Fitting a minibinder to the strand and helix of an archease

How does a small protein grip a site that is part polar backbone, part greasy surface and part positive charge? Backbone groups need hydrogen-bond partners, nonpolar patches need close-fitting neighbors, and charges are costly to pull out of water. The archease domain-containing protein from Thermoanaerobaculum poses all three problems together. Every structure and binding effect here is computed rather than measured, and may be mistaken.

The target: MGAVRFRQLPHTADVRLAVYGQNEEELMRHLALGIGHLVLGRTPQGPPKSSHHFPLPQDDLAARLVRVGNEVVFWLFAKGQVTVDVRLEGQDAELHLRPLSPRSTPHFEIKAVTFHALRPQARGKGGLAAVLTLDL

The starting binder, 77 residues long: SSEEETEEILELLEEIFEDVADILNGGTIDLFVVSFPKEYVSDEQVRAVIKEVEEKHPDVTISLEIDGDYYWAIFTQ

The predicted pose of the binder on its target:
Amino acid sequence: MGAVRFRQLPHTADVRLAVYGQNEEELMRHLALGIGHLVLGRTPQGPPKSSHHFPLPQDDLAARLVRVGNEVVFWLFAKGQVTVDVRLEGQDAELHLRPLSPRSTPHFEIKAVTFHALRPQARGKGGLAAVLTLDL
Amino acid sequence: SSEEETEEILELLEEIFEDVADILNGGTIDLFVVSFPKEYVSDEQVRAVIKEVEEKHPDVTISLEIDGDYYWAIFTQ
Repeated sequence: MGAVRFRQLPHTADVRLAVYGQNEEELMRHLALGIGHLVLGRTPQGPPKSSHHFPLPQDDLAARLVRVGNEVVFWLFAKGQVTVDVRLEGQDAELHLRPLSPRSTPHFEIKAVTFHALRPQARGKGGLAAVLTLDL
Repeated sequence: SSEEETEEILELLEEIFEDVADILNGGTIDLFVVSFPKEYVSDEQVRAVIKEVEEKHPDVTISLEIDGDYYWAIFTQ
């Protein structure tokens, strides 16, 4: 389900991901799950086996999302660890991680996550959508 | 109310889907994926938004997948 379409992408494909969340933590979690889904063909799941705690920039949401996205990418491609959850702890974030299954081969590699846009709240309620570019 | 929240989310999704379709028609992006939680909207509501967008952008295909607690709308040309 889904994986066949990503297998048809050219090696130089440009990919954008939009994720929705009602708050910052949800956006970060959905970004992490979206990255995993795109790369692996299914949403990361299962109980975490480890975690990684790291500081976030203090100023704006865009910088914070980019920092989380790049941390997720690093752990996936450099350390073989899939992110199954993201939690905010004060001014820091915590990735909840599982080892990549030998049966789960990434369909492509992401080199970096960069920021594209935030969609403003319509009508003053609801959440935000964040759009990130995944550099392959 | 729950109905008002759902209407607001559907309007946001429609705006995002239209923007994504316009970006794809510009020819600079090969794949665009929009992810949003299933709990906010029904299958019927999401498919109605997709149909409306595809009618306006006949060169864009929007595939809807459900995986975990999320919809995954996958935009291709």

The binder's first strand pairs with the target strand running from Asp14 to Tyr20. Its other two strands meet the target helix carrying His30, Leu33, Gly34 and His37, while its first helix faces the target's Arg119 and Arg123. Each trial makes one or more swaps in the template, meaning the best binder so far.

If only improvements in binding are worth keeping, does Ser35→Asp qualify? Prediction: it doesn't; binding falls sharply. Ser35, in the binder's first strand, makes backbone hydrogen bonds with the target's Ala18 and Tyr20. With Asp, the model finds no convincing way to seat the binder. Asp has the same backbone groups, but it favors strands poorly, and its charge may be costly to bury here.

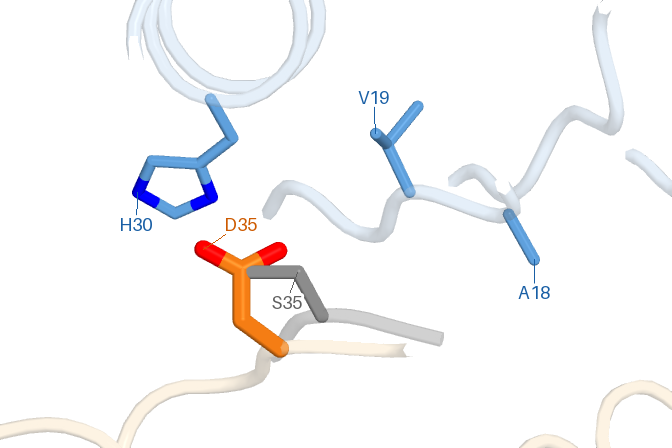
Ser35→Asp near target Ala18, Val19 and His30, with the old side chain gray, the new one orange and target residues blue. Here and below, any dashes link polar atoms that lie close in one sampled model; the text follows the consensus of the predictions, so the two can differ.

Does binding drop with Glu15→Ile? Prediction: no, it holds steady. This position in the binder's first helix trades a salt bridge with the target's Arg119 for packing against the same residue. Arginine has a hydrocarbon stem as well as a charged tip, so either partner may serve.

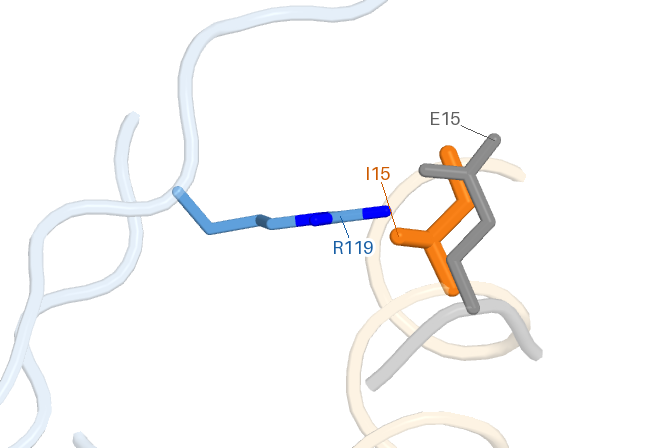
Glu15→Ile with target Arg119.

Does Ser63→Thr weaken binding? Prediction: no, it looks unaffected. Neither side chain keeps a lasting contact with the target from this spot in the second strand, so the added methyl group probably has nothing to grip.

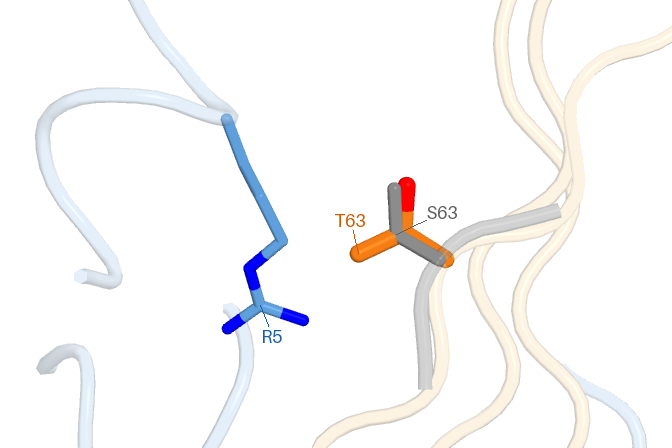
Ser63→Thr with target Arg5.

Would Ile29→Val with Glu65→Lys make the binder better? Prediction: probably not; it looks unchanged. In the loop before the first strand, the shorter Val29 keeps contact with the target's Arg16 but lets go of Asp14. In the second strand, Glu65 only grazes the target, whereas Lys rests on His37 and hydrogen-bonds to the Gly41 backbone. The added contacts bring no net gain.

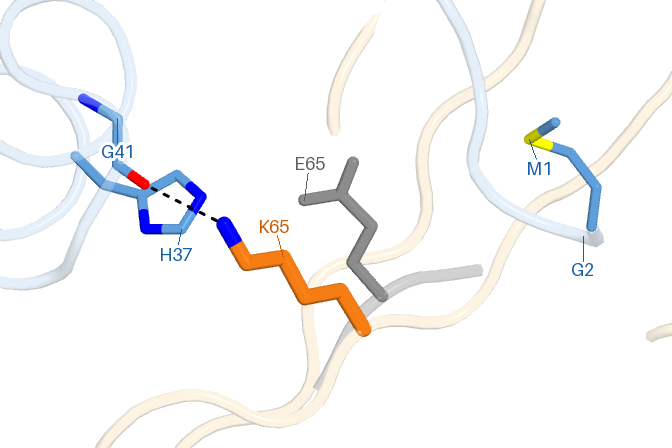
Glu65→Lys with target His37 and Gly41.

Does the binder lose affinity with Asp30→Asn and Glu65→Asp? Prediction: no, affinity is preserved. Loop residue Asp30 lies against the target's Ala13 and hydrogen-bonds to the Asp14 backbone. Asn hardly reaches either, and the binder's Leu31 also loses its backbone bond to Asp14. Asp65 stays as peripheral as Glu. This end of the strand pairing seems able to fray at little cost.

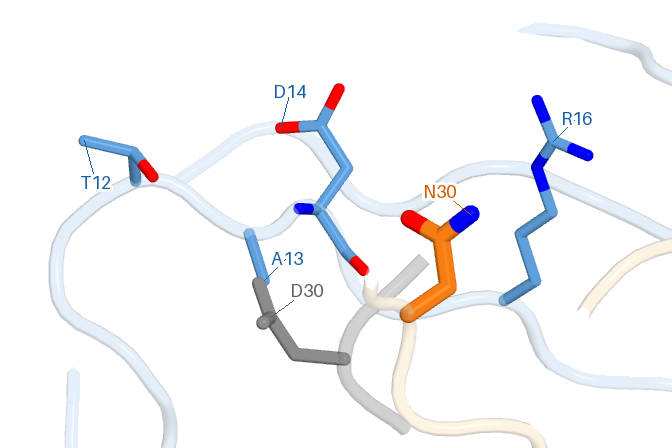
Asp30→Asn with target Ala13 and Asp14.

Do Glu8→Lys, Glu11→Asp and Ile74→Leu leave the target more firmly bound? Prediction: no, about as firmly as before. On the first helix, Lys8 largely withdraws from the target's Arg123, and the shorter Asp11 loses the salt bridge to it. In the third strand, Leu74 settles against the target's Arg5, which Ile only brushes. Either these changes offset one another or none matters much.

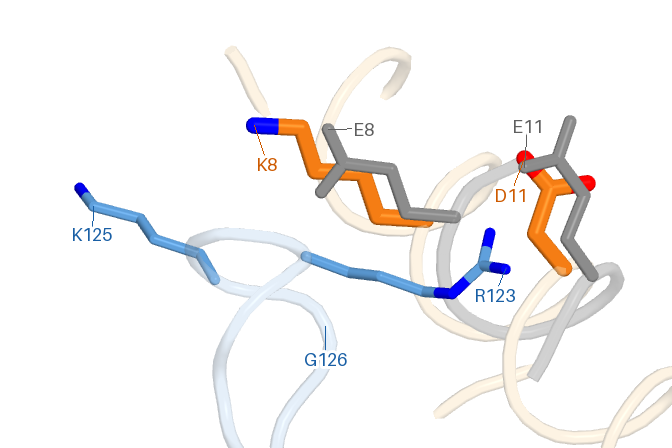
Glu8→Lys and Glu11→Asp with target Arg123, Lys125 and Gly126.

Does Ile74→Val earn a place by improving binding? Prediction: it doesn't; binding is flat. Ile skims the target's Arg5 and Val skims Arg7. With so little contact, one carbon fewer is probably not missed.

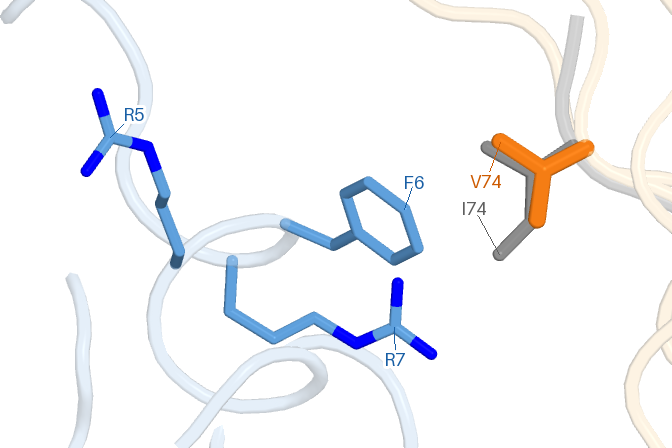
Ile74→Val with target Arg5, Phe6 and Arg7.

Does binding fall with Glu8→His? Prediction: no, it stays level. Glu8 leans on the target's Arg123, and His leans on Lys125 in the same loop. The position appears not to need a negative charge.

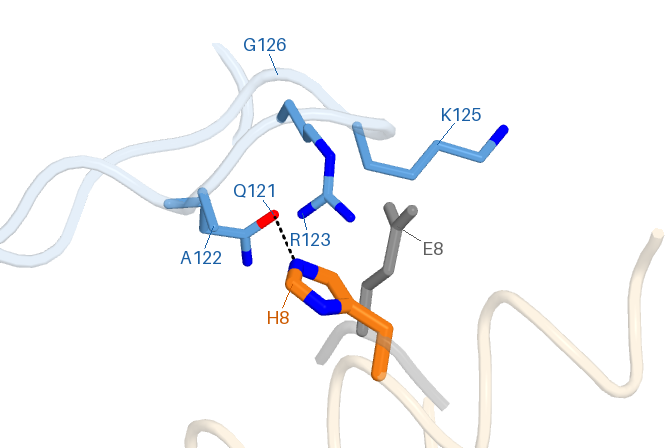
Glu8→His with target Arg123 and Lys125.

Do Ser63→Asn and Tyr70→Glu weaken binding? Prediction: yes, severely. Tyr70, in the third strand, covers the target's His30 and Leu33 and hydrogen-bonds to His30, while Ser63 has no stable contact. The variant has no reliable modelled placement. Replacing a ring with a charge beside a leucine is the likelier cause, though Asn63 could also unsettle the binder's sheet.

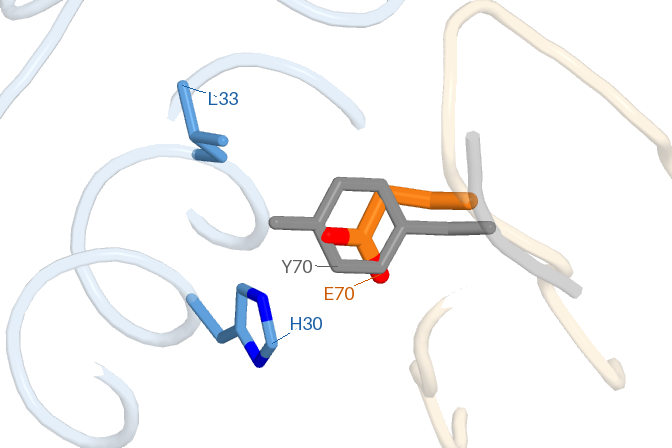
Tyr70→Glu with target His30 and Leu33.

Would Glu65→Asn improve the binder? Prediction: probably not; it looks much the same. Glu65's faint contacts with the target's Gly2 and His37 give way to packing on Ala3. Elsewhere, the binder's Trp72 gains a hydrogen bond to the target's Thr43, while bonds at both ends of the strand pairing disappear, perhaps evening things out.

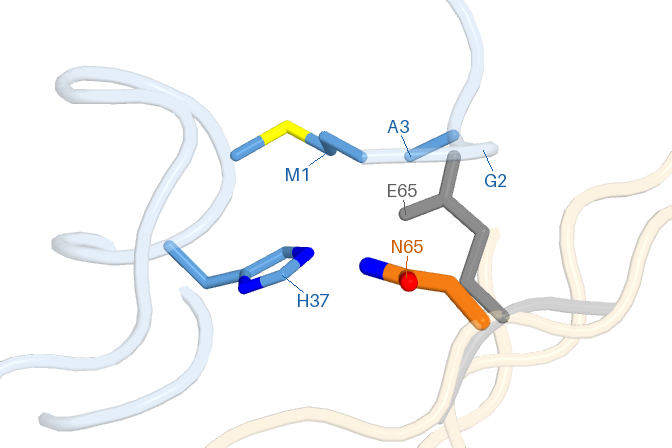
Glu65→Asn with target Gly2, Ala3 and His37.

Does Asp19→Glu cost affinity? Prediction: no, affinity is retained. Both acids reach from the first helix to form a salt bridge with the target's Arg119, whose flexible side chain presumably absorbs the difference in length. After all these trials, the template is still the starting binder.

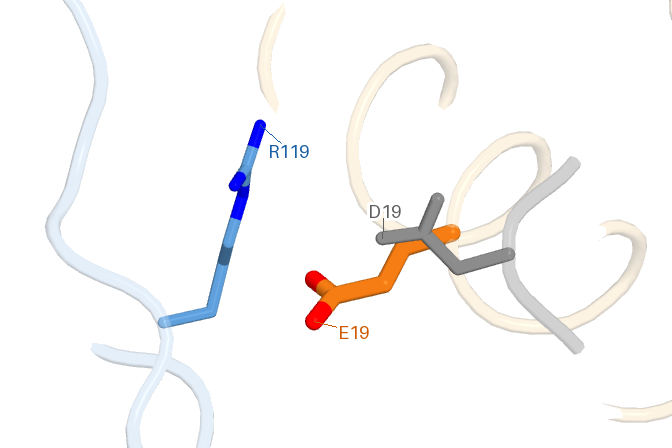
Asp19→Glu with target Arg119.

Do Ser35→Met and Phe36→Leu hold the target more firmly than the template does? Prediction: yes, more firmly. Met35 keeps serine's backbone bonds and adds side-chain contact with the target's Val19 and His30. Next along the strand, Leu36 nestles against the target's Tyr20, which Phe scarcely meets. The binder's Tyr70 loses its hydrogen bond to His30, but better nonpolar packing plausibly outweighs that. Neither swap can take the credit alone, and both enter the template.

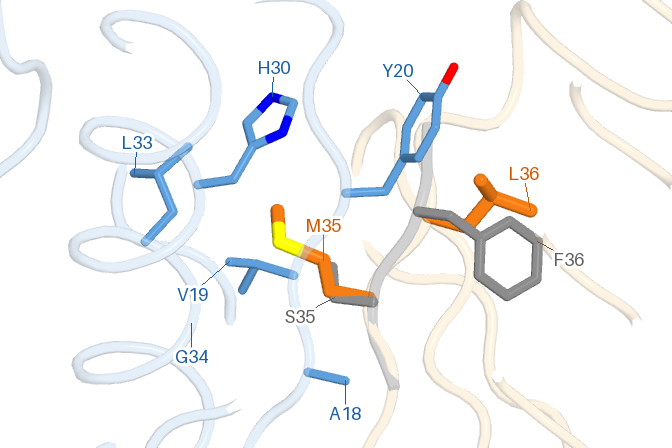
Ser35→Met and Phe36→Leu with target Val19, Tyr20 and His30.

Does Ile29→Val, this time alone, qualify as an improvement? Prediction: it qualifies; binding goes up. Both side chains lie against the target's Asp14 and Arg16, so the contacts do not explain the gain. The same swap gave no benefit alongside Lys65 in the earlier template, which suggests that context matters. Val29 is carried forward.

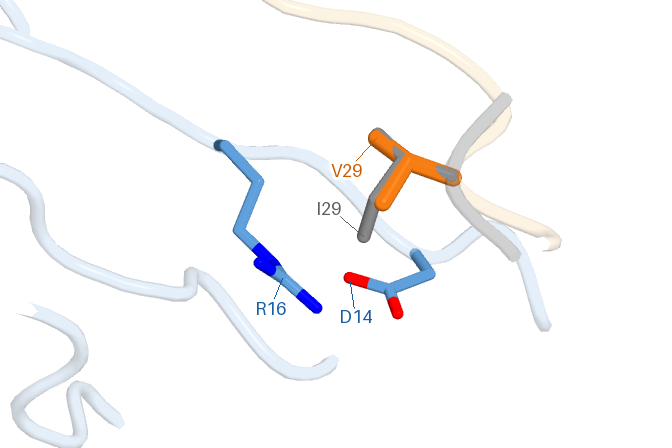
Ile29→Val with target Asp14 and Arg16.

Does binding drop with Glu11→Asp by itself? Prediction: no, it holds. The shorter acid again gives up the salt bridge with the target's Arg123, while the binder's Ile16 picks up contact with Arg119. An exposed ion pair competes with water, which may be why this one seems dispensable.

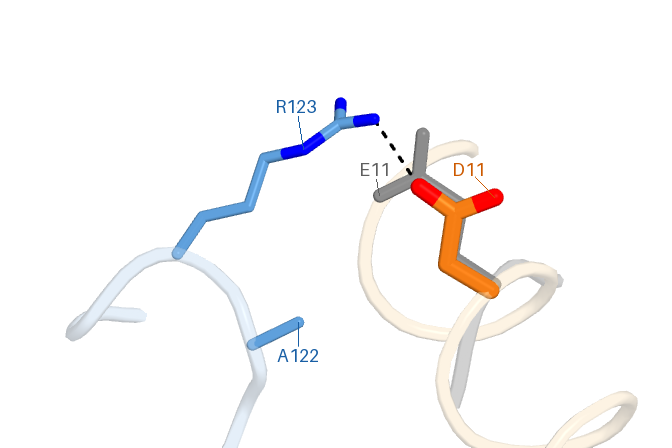
Glu11→Asp with target Ala122 and Arg123.

Do Leu12→Ala and Met35→Phe weaken binding? Prediction: no, it appears unaffected. On the first helix, Ala12 retains leucine's contact with the target's Tyr20 and adds Gln121. Phe35 leaves the target's Val19 and spreads over His30, Leu33, Gly34 and His37, while the binder's Val33 loses contact with Leu38. The ring fits, but perhaps only redistributes the packing, and the template keeps Leu12 and Met35.

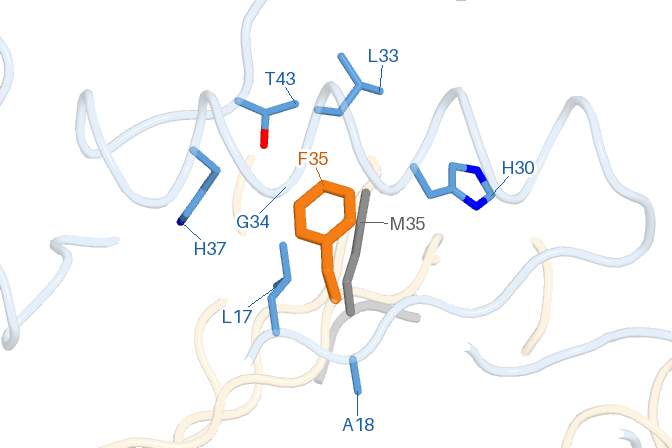
Met35→Phe with target His30, Leu33, Gly34 and His37.

Would Trp72→Phe make the binder better? Prediction: probably, yes, and by a large margin. From the third strand, Trp72 covers the target's Gly34 and His37, whereas Phe contacts only His37. The binder's Met35 now reaches Gly34, and its Glu65 gains a salt bridge with the target's Arg7 and a hydrogen bond to His37. The smaller ring may let its neighbors settle closer to the helix. Phe72 joins the template.

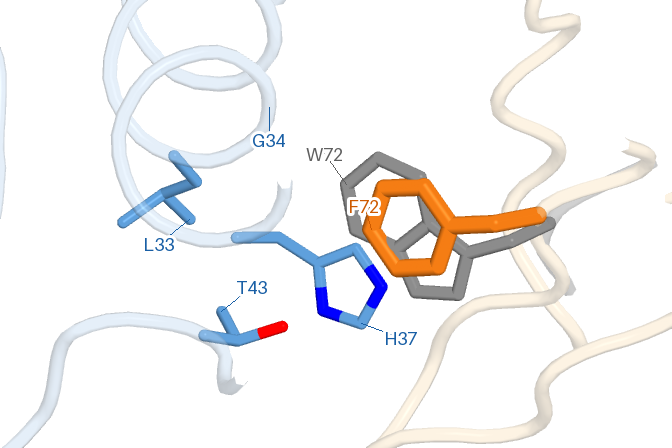
Trp72→Phe with target Gly34 and His37.

Does the binder lose affinity with Leu12→Ala, Thr28→Glu and Tyr70→Phe? Prediction: no, it gains affinity. Leu12 only brushes the target's Gln121 and Ala122 in this template, while Ala sits against Ala122. Loop residue 28 remains at the fringe of the target's Asp14. Phe70 gives up a hydrogen bond to His30, which Tyr70 has regained by now, but still covers His30, Leu33 and Thr43. The ring therefore seems to matter more than the hydroxyl. All three swaps are kept, with their separate contributions unknown.

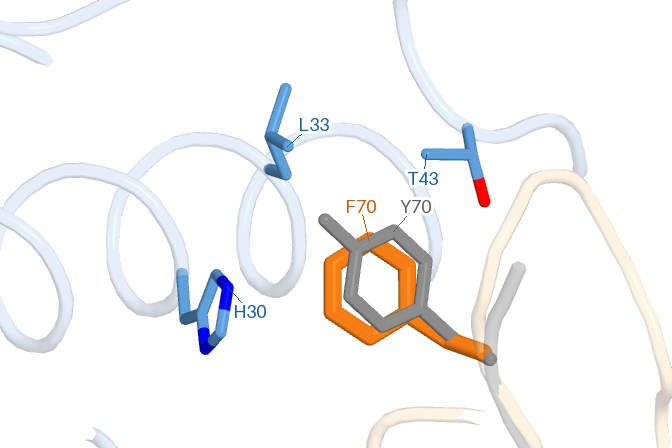
Tyr70→Phe with target His30, Leu33 and Thr43.

That last variant is the best overall, with a confidently modelled interface and far better predicted binding than the start. It carries Ala12, Glu28, Val29, Met35, Leu36, Phe70 and Phe72.

The final binder: SSEEETEEILEALEEIFEDVADILNGGEVDLFVVMLPKEYVSDEQVRAVIKEVEEKHPDVTISLEIDGDFYFAIFTQ

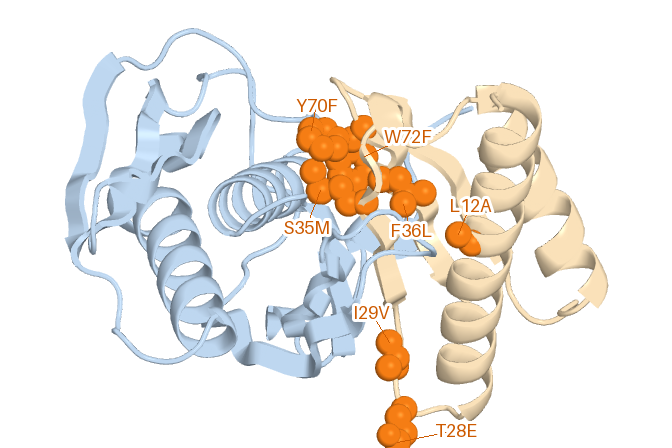
The final complex, with the target pale blue, the binder pale orange and side chains that differ from the start as orange spheres.

The predictions favor a paired strand with closely fitted nonpolar side chains around it. Binder residues 30, 31, 33 and 35 make backbone bonds to the target's Asp14, Arg16 and Ala18, while the side chains of Leu31, Phe32 and Val33 cover nearby hydrophobic residues. Position 35 suits a nonpolar side chain such as Met or Phe, accompanied by Leu36 against the target's Tyr20. Val is favored at 29, for unclear reasons.

Against the target helix, the predictions favor an aromatic ring at binder position 70 and Phe over the bulkier Trp at 72. Beside them, Asp67 hydrogen-bonds to the target's His37 and Thr43, though it is never varied, and Glu65 reaches Arg7 once Phe72 is present. The swaps to avoid are Asp at 35 and, less certainly, Glu at 70. Retuning the binder's helix charges opposite Arg119 and Arg123 brings no predicted benefit, so the fit against the target's strand and helix deserves attention first.